The starting design was a 63-residue minibinder that laid two helices against a tRNA/rRNA methyltransferase from Bacillota. All structures and binding outcomes described here were predicted computationally, and none was measured in an experiment.

Target sequence: MKNRVGQQEEIREDIIEGRNAVIEALKSNKTIEKVMVAKGDLEGSIKIIISLAKEKGIVINEVDRKKLDSISQTRAHQGVIAFTTPYQYCAVEDIIRYAKQKEEDPFIIILDEIEDPHNFGSILRTAEVCGAHGVIIPKRRNVGVTPTVYKTSAGAVEYMKISKVTNINNVIDKLKEKGIWIYGADMCGNDYCFDVNLSGPIALVIGSEGRGISKLTKNKCDVLVKIPMLGNITSLNASVAGGMLMYEILKQRMKSK

Starting design: MIRIVPSRPGDPSRQDYARRFAEHHFLRPAAALPSRTPRTRERVRRFRAIAERILAKARLRLE

Computed backbone of the complex, before any changes:
Amino acid sequence: MKNRVGQQEEIREDIIEGRNAVIEALKSNKTIEKVMVAKGDLEGSIKIIISLAKEKGIVINEVDRKKLDSISQTRAHQGVIAFTTPYQYCAVEDIIRYAKQKEEDPFIIILDEIEDPHNFGSILRTAEVCGAHGVIIPKRRNVGVTPTVYKTSAGAVEYMKISKVTNINNVIDKLKEKGIWIYGADMCGNDYCFDVNLSGPIALVIGSEGRGISKLTKNKCDVLVKIPMLGNITSLNASVAGGMLMYEILKQRMKSK
Amino acid sequence: MIRIVPSRPGDPSRQDYARRFAEHHFLRPAAALPSRTPRTRERVRRFRAIAERILAKARLRLE
Repeated sequence: MKNRVGQQEEIREDIIEGRNAVIEALKSNKTIEKVMVAKGDLEGSIKIIISLAKEKGIVINEVDRKKLDSISQTRAHQGVIAFTTPYQYCAVEDIIRYAKQKEEDPFIIILDEIEDPHNFGSILRTAEVCGAHGVIIPKRRNVGVTPTVYKTSAGAVEYMKISKVTNINNVIDKLKEKGIWIYGADMCGNDYCFDVNLSGPIALVIGSEGRGISKLTKNKCDVLVKIPMLGNITSLNASVAGGMLMYEILKQRMKSK
Repeated sequence: MIRIVPSRPGDPSRQDYARRFAEHHFLRPAAALPSRTPRTRERVRRFRAIAERILAKARLRLE
């Protein structure tokens, strides 16, 4: 029998926790093998989950809350866990093809060292709402799609194309070859976000809160854009800064119609 | 009429990219804006200034 004390706990990629994330998974084309719900908690959004699962013929198990606690990786399952196939990342080319299918100029988000799943989940949710075609993350030093990310994105991961790549700098070079302009979020940038043209085929690079965009990646950005800050605090949470910039992009893209 | 010309010898590949980026993303959109209001004139000026910085990095300039 293997000694559990000597091994680090691995992150499960085959479960989704939380009411909103499970609802979105049930609405999507994702394969769900079963749903576990806590006994005695059949009100509100749990009724919606049960109805959606029955509509699709998905098995529903009512279990003790302790059973859910033992499976949970977020420690906030909200009385529901869905069992599914692991998240399937796409190729960068799938993101570009998707934009073409929608007859839209590409709107791509590139993350550089976003390690906090709460920031990643919030960025994914905002990207989905703002109509981004996909999000590109590096394999290293960036959080992937985990149960916590499903929950913090409120299920937006089901609708967002996410590509996981070895080297975002090589991807940036390829995007430039396809006519996609690269903007980096940088508080030391030369231009305010509202002073640049963010319509058309673009990718926005968002870096970590402490270090920002890495030097090599920053040098590959065509324009570094900033958010005006009038207060005494000189930095923003990465997901908040990303959200403001994605909204400015959405605003400009709507106005260019 | 605004033209993009070399300011000094440079990498042709970088110059081609910079010319396309400056032209299609800033100069052409600026030229399409009506220049009768102060807000529009300011936006045109900003787009041209950004285009000039992009071009300068590739050893190009506006003429």

On the binder's first helix, Tyr17, Phe21 and His25 gathered around the target's Trp181, while Phe26 rested on the target's Val196. From the second helix, Phe47 and Ile50 also met Val196, which lies in a loop beside Asn197. The binder's Arg46 and Arg53 formed salt bridges with the target's Asp195 and Asp191, respectively.

With tyrosine 17 changed to tryptophan, the first mutant was expected to fall short of the starting design in binding. Tyr17 had lain against the target's Lys176, Trp181 and Asp222 and hydrogen-bonded to that aspartate. The mutant could not be placed reliably, so it is only an inference that the larger ring fitted poorly there.

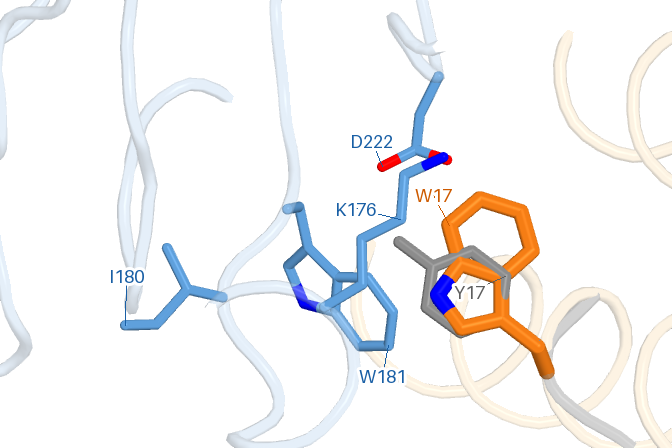
Tyrosine 17 to tryptophan, overlaid on the earlier pose, with the old side chain in gray, the new one in orange and the target's Lys176, Trp181 and Asp222 in blue. These views use one predicted model apiece and draw its polar contacts as dashes; the text counts only contacts that most of the models share.

A mutant combining arginine 20 to glycine with arginine 43 to glutamate was predicted to bind less avidly than the starting design. Arg20, on the first helix, had only grazed the target's Trp181, and Arg43, on the second, had brushed its Phe194, Val196 and Gln252. No dependable pose emerged. Glycine may have loosened the helix, or glutamate may have suited an aspartate-rich surface badly, but the two effects could not be separated.

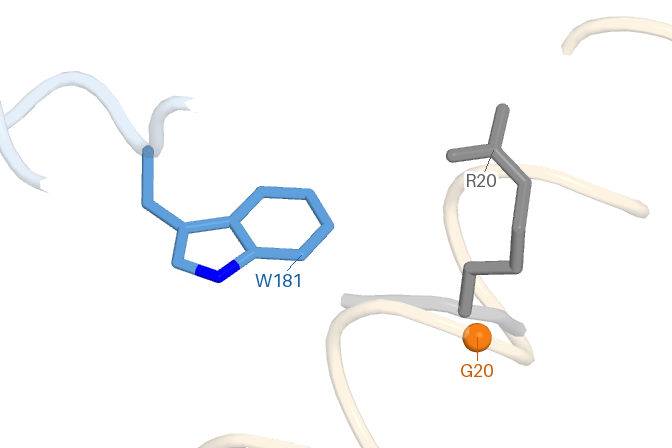
Arginine 20 to glycine, overlaid on the earlier pose beside the target's Trp181.

Modeling suggested that changing phenylalanine 47 to tyrosine raised affinity, and this mutant became the best design so far. The new ring met the target's Val196 and Asn197 just as the old one had, and the differences lay elsewhere. The binder's Tyr17 left Asp222 for a hydrogen bond to the backbone of the target's Ile182, Arg53 came against the target's Asn190, and Lys57 bonded to the backbone of the target's Cys221. Since the added hydroxyl found no partner on the target, a small resettling of the binder may explain the gain.

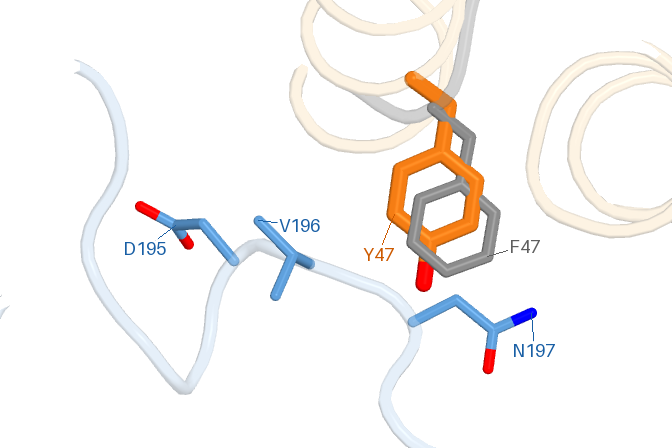
Phenylalanine 47 to tyrosine, with the target's Asp195, Val196 and Asn197.

Once histidine 25 to asparagine and isoleucine 50 to histidine were added together, binding was expected to drop far below that of the best design so far. His25 had touched the target's Trp181 and Asn197, with hydrogen bonds to both and to the backbone of Ser199. Ile50 had lain against the target's Asp191 and Val196. The mutant's position was uncertain, and although a polar ring beside Val196 was a plausible cost, neither change could be blamed alone.

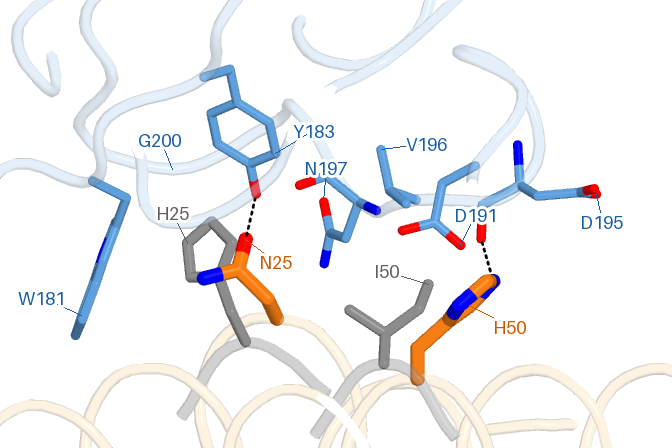
Histidine 25 to asparagine and isoleucine 50 to histidine, with the target's Trp181, Asp191, Val196 and Asn197.

According to the structural model, changing phenylalanine 26 to tyrosine greatly increased binding, and it joined Tyr47 in the best design so far. This first-helix ring kept its contacts with the target's Val196 and Asn197 and added hydrogen bonds to Tyr183 and the backbone of Asn197. A tyrosine hydroxyl can both donate and accept, so it probably tied the binder to the target's strand and loop at once, at no cost in packing.

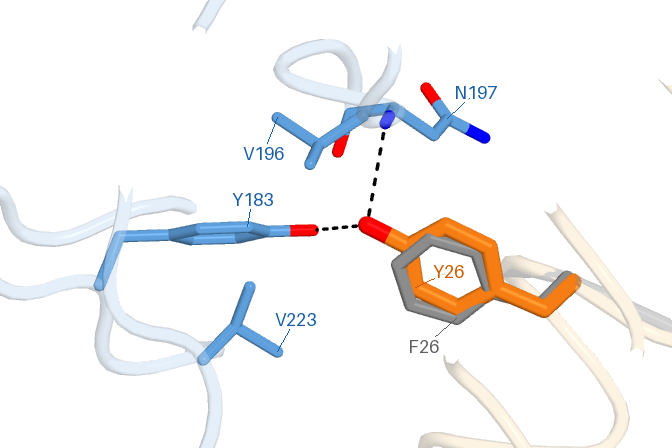
Phenylalanine 26 to tyrosine, with the target's Tyr183, Val196 and Asn197.

The phenylalanine 21 to tryptophan mutant was predicted to bind worse than the best design so far. Both rings sat against the target's Trp181, Tyr183, Asp222 and Val223, so the contacts did not explain the loss. Phenylalanine may already have filled this largely hydrophobic site.

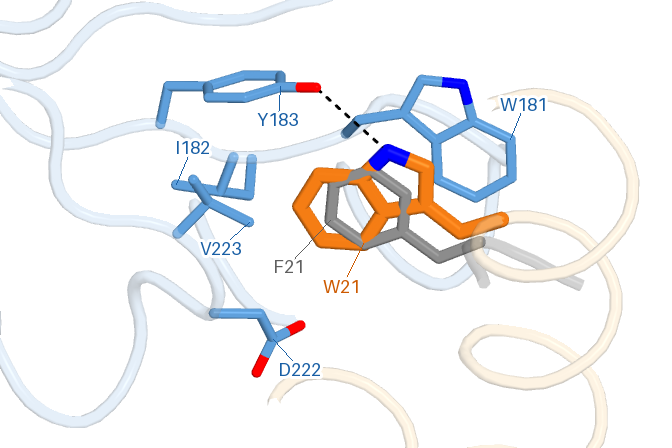
Phenylalanine 21 to tryptophan, with the target's Trp181, Tyr183, Asp222 and Val223.

Given serine 13 to alanine and tyrosine 26 to phenylalanine, the next mutant was expected to trail the best design so far. Position 13, on the first helix, made no lasting contact with the target as either residue. Phe26 still touched the target's Val196 and Asn197 but lacked the hydrogen bonds to Tyr183 and the Asn197 backbone. Because the opposite change had helped by itself, the missing hydroxyl was the likely cause.

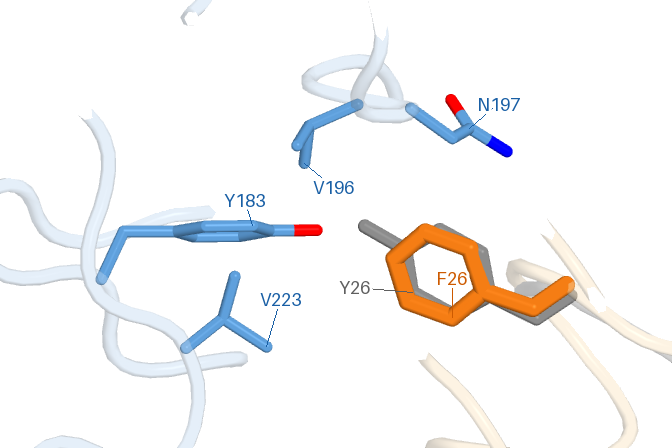
Tyrosine 26 to phenylalanine, with the target's Tyr183, Val196 and Asn197.

With isoleucine 50 changed to arginine, the binder was predicted to hold the target far less avidly than the best design so far. Ile50 had rested on the target's Asp191 and Val196, whereas the mutant had no trustworthy placement. The nearby aspartate might seem to invite a positive charge, but the result suggested that compact, nonpolar packing mattered more at this point on the second helix.

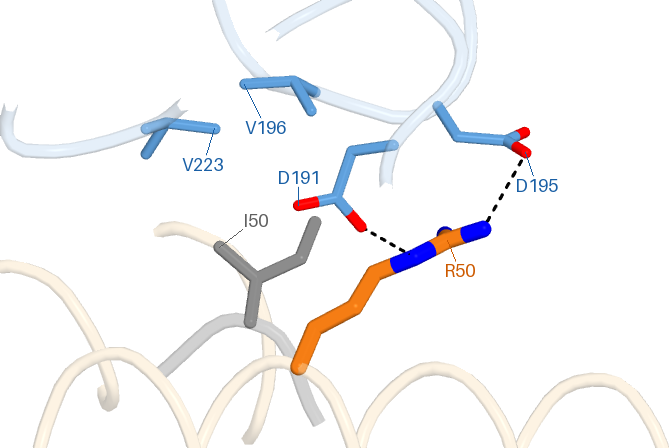
Isoleucine 50 to arginine, with the target's Asp191, Asp195 and Val196.

Modeling indicated that changing tyrosine 17 to phenylalanine cost the binder affinity. In the best design so far, Tyr17 lay against the target's Lys176 and Trp181 and hydrogen-bonded to the backbone of Ile180 and Ile182. Phenylalanine kept the packing and also touched the target's Asp222, but it could not make those bonds, and the binder's Tyr26 lost contact with Val196. Together with the tryptophan result, this pointed to a site that suited both tyrosine's size and its hydroxyl.

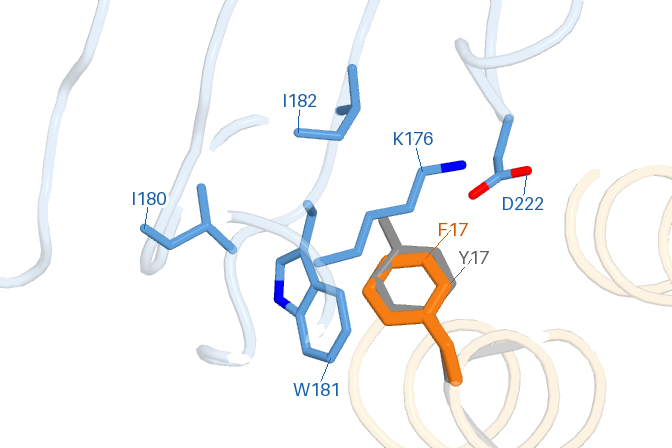
Tyrosine 17 to phenylalanine, with the target's Lys176, Ile180, Trp181, Ile182 and Asp222.

When arginine 20 to aspartate was paired with tyrosine 47 to leucine, expected binding fell steeply relative to the best design so far. Arg20 had made only glancing contact with the target's Lys176, Gly179 and Trp181, while Tyr47 had leaned on its Asn197. The modeled complex was too uncertain to show new contacts. Losing the aromatic ring, reversing the charge or both could have been responsible.

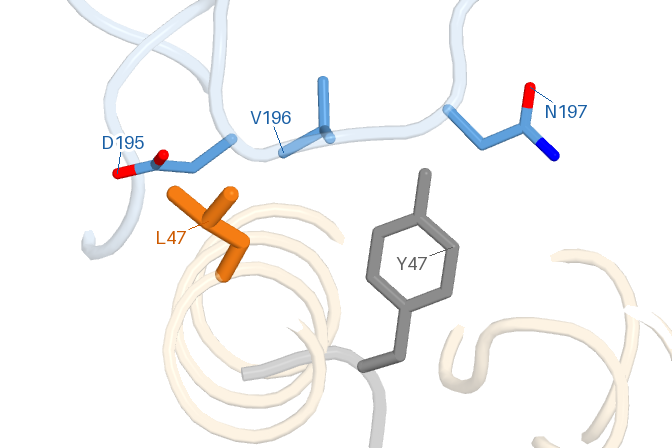
Tyrosine 47 to leucine, overlaid on the earlier pose beside the target's Asp195, Val196 and Asn197.

In the structural model, changing histidine 25 to phenylalanine sharply decreased binding. The new ring still met the target's Trp181 and Asn197 and reached Gly200 and Pro201 as well, but the hydrogen bonds to Trp181 and the Ser199 backbone disappeared. Along the same helix, the binder's Tyr17 lost its bond to the target's Ile182 and came against Asp222. The bulkier ring may have nudged the helix out of place, even while touching more of the target.

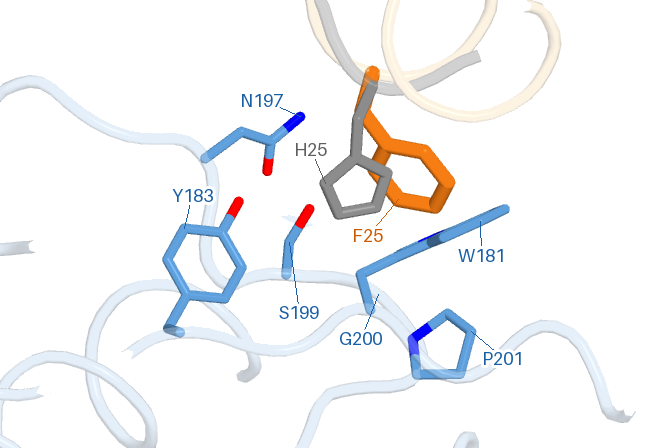
Histidine 25 to phenylalanine, with the target's Trp181, Asn197, Ser199, Gly200 and Pro201.

The lysine 57 to valine mutant was computed to bind less well than the best design so far. From the second helix, Lys57 had formed a salt bridge with the target's Asp222 and hydrogen bonds to the backbone of Asn219 and Cys221. Valine made no persistent contact, presumably because it had neither the reach nor the charge to engage those oxygens.

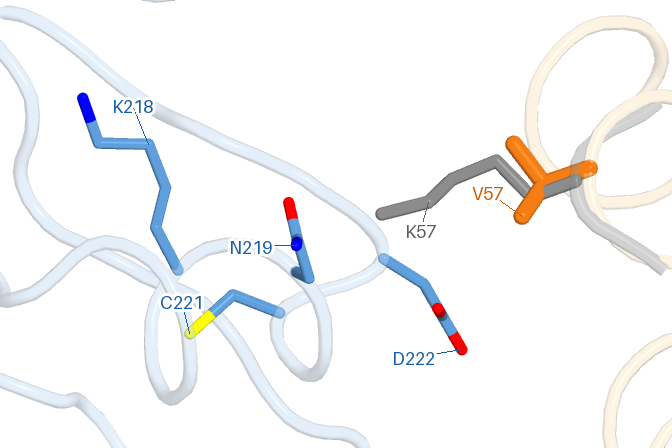
Lysine 57 to valine, with the target's Asn219, Cys221 and Asp222.

Given histidine 25 to alanine and serine 35 to alanine, the mutant was expected to surpass the best design so far, and both changes were carried forward. Ala25 still touched the target's Trp181 and kept its own backbone hydrogen bond to Asn197, though the histidine's bonds to Trp181 and Ser199 were gone. Position 35, in a binder loop, had no stable contact before or after. Those histidine bonds thus appeared dispensable, and a small, helix-favoring residue may have fitted more easily, but the gain could not be assigned to either change alone.

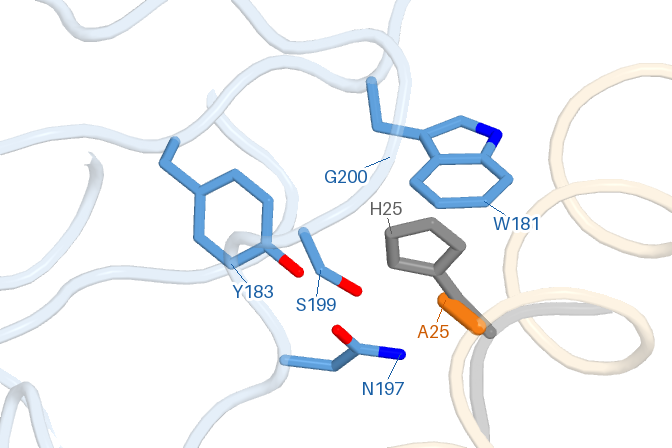
Histidine 25 to alanine, with the target's Trp181, Asn197 and Ser199.

With tyrosine 26 changed to methionine, the binder was predicted to bind much less avidly than the best design so far. Methionine still touched the target's Asn197 but lost the contact with Val196 and the hydrogen bonds to Tyr183 and the Asn197 backbone. Elsewhere, the binder's Tyr47 picked up Val196 and its Arg53 left Asn190. A flexible nonpolar chain apparently replaced neither the ring nor the hydroxyl.

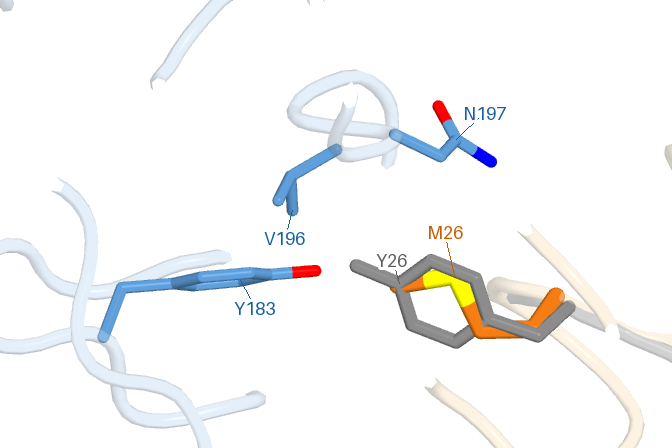
Tyrosine 26 to methionine, with the target's Tyr183, Val196 and Asn197.

Modeling suggested that the binder retained about the same affinity when threonine 40 was changed to aspartate, and the change was not kept. Neither residue at this second-helix position engaged the target consistently, which fitted the level outcome.

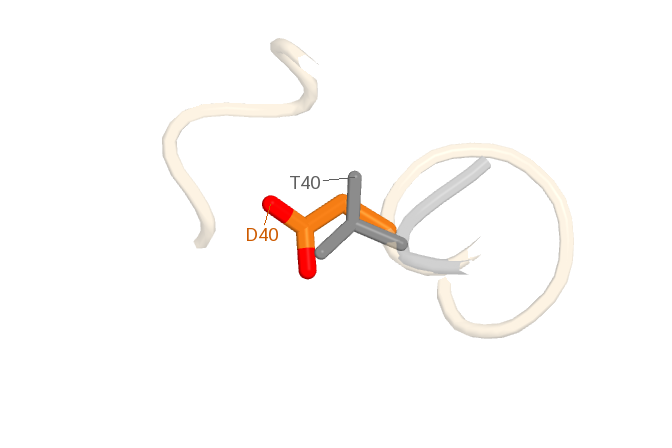
Threonine 40 to aspartate, with no target residue near enough to be drawn.

The best design overall carried phenylalanine 47 to tyrosine, phenylalanine 26 to tyrosine, histidine 25 to alanine and serine 35 to alanine. It was predicted to bind far better than the starting design, and its interface was modeled with confidence.

Final design: MIRIVPSRPGDPSRQDYARRFAEHAYLRPAAALPARTPRTRERVRRYRAIAERILAKARLRLE

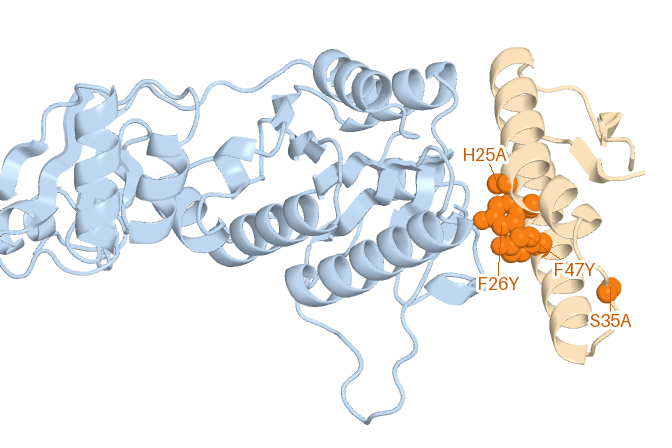
The whole final complex, with the target in pale blue, the binder in pale orange and the side chains that differ from the start as orange spheres.

On the binder's first helix, the predictions favored aromatic rings at positions 17, 21 and 26, set against the target's Trp181, Tyr183 and Val196. Tyrosine was preferred at 17, where it bonded to the target's backbone at Ile180 and Ile182, and at 26, where it linked Tyr183 and Asn197. Phenylalanine was preferred to tryptophan at 21. Alanine suited position 25, though it was only tested alongside alanine at 35.

On the second helix, they favored tyrosine at 47 beside the target's Asn197, nonpolar isoleucine at 50 against Val196, and a long, positive lysine at 57 reaching Asp222. The binder's Arg46, Arg53 and Ile54 met the target's Asp195, Asp191 and Val223, respectively, but were never varied. The predictions argued against larger rings at 17, 21 or 25, against removing the hydroxyl at 17 or 26, and against arginine at 50 or valine at 57. Replacing Arg20 also warranted caution, although both mutants that did so carried a second change.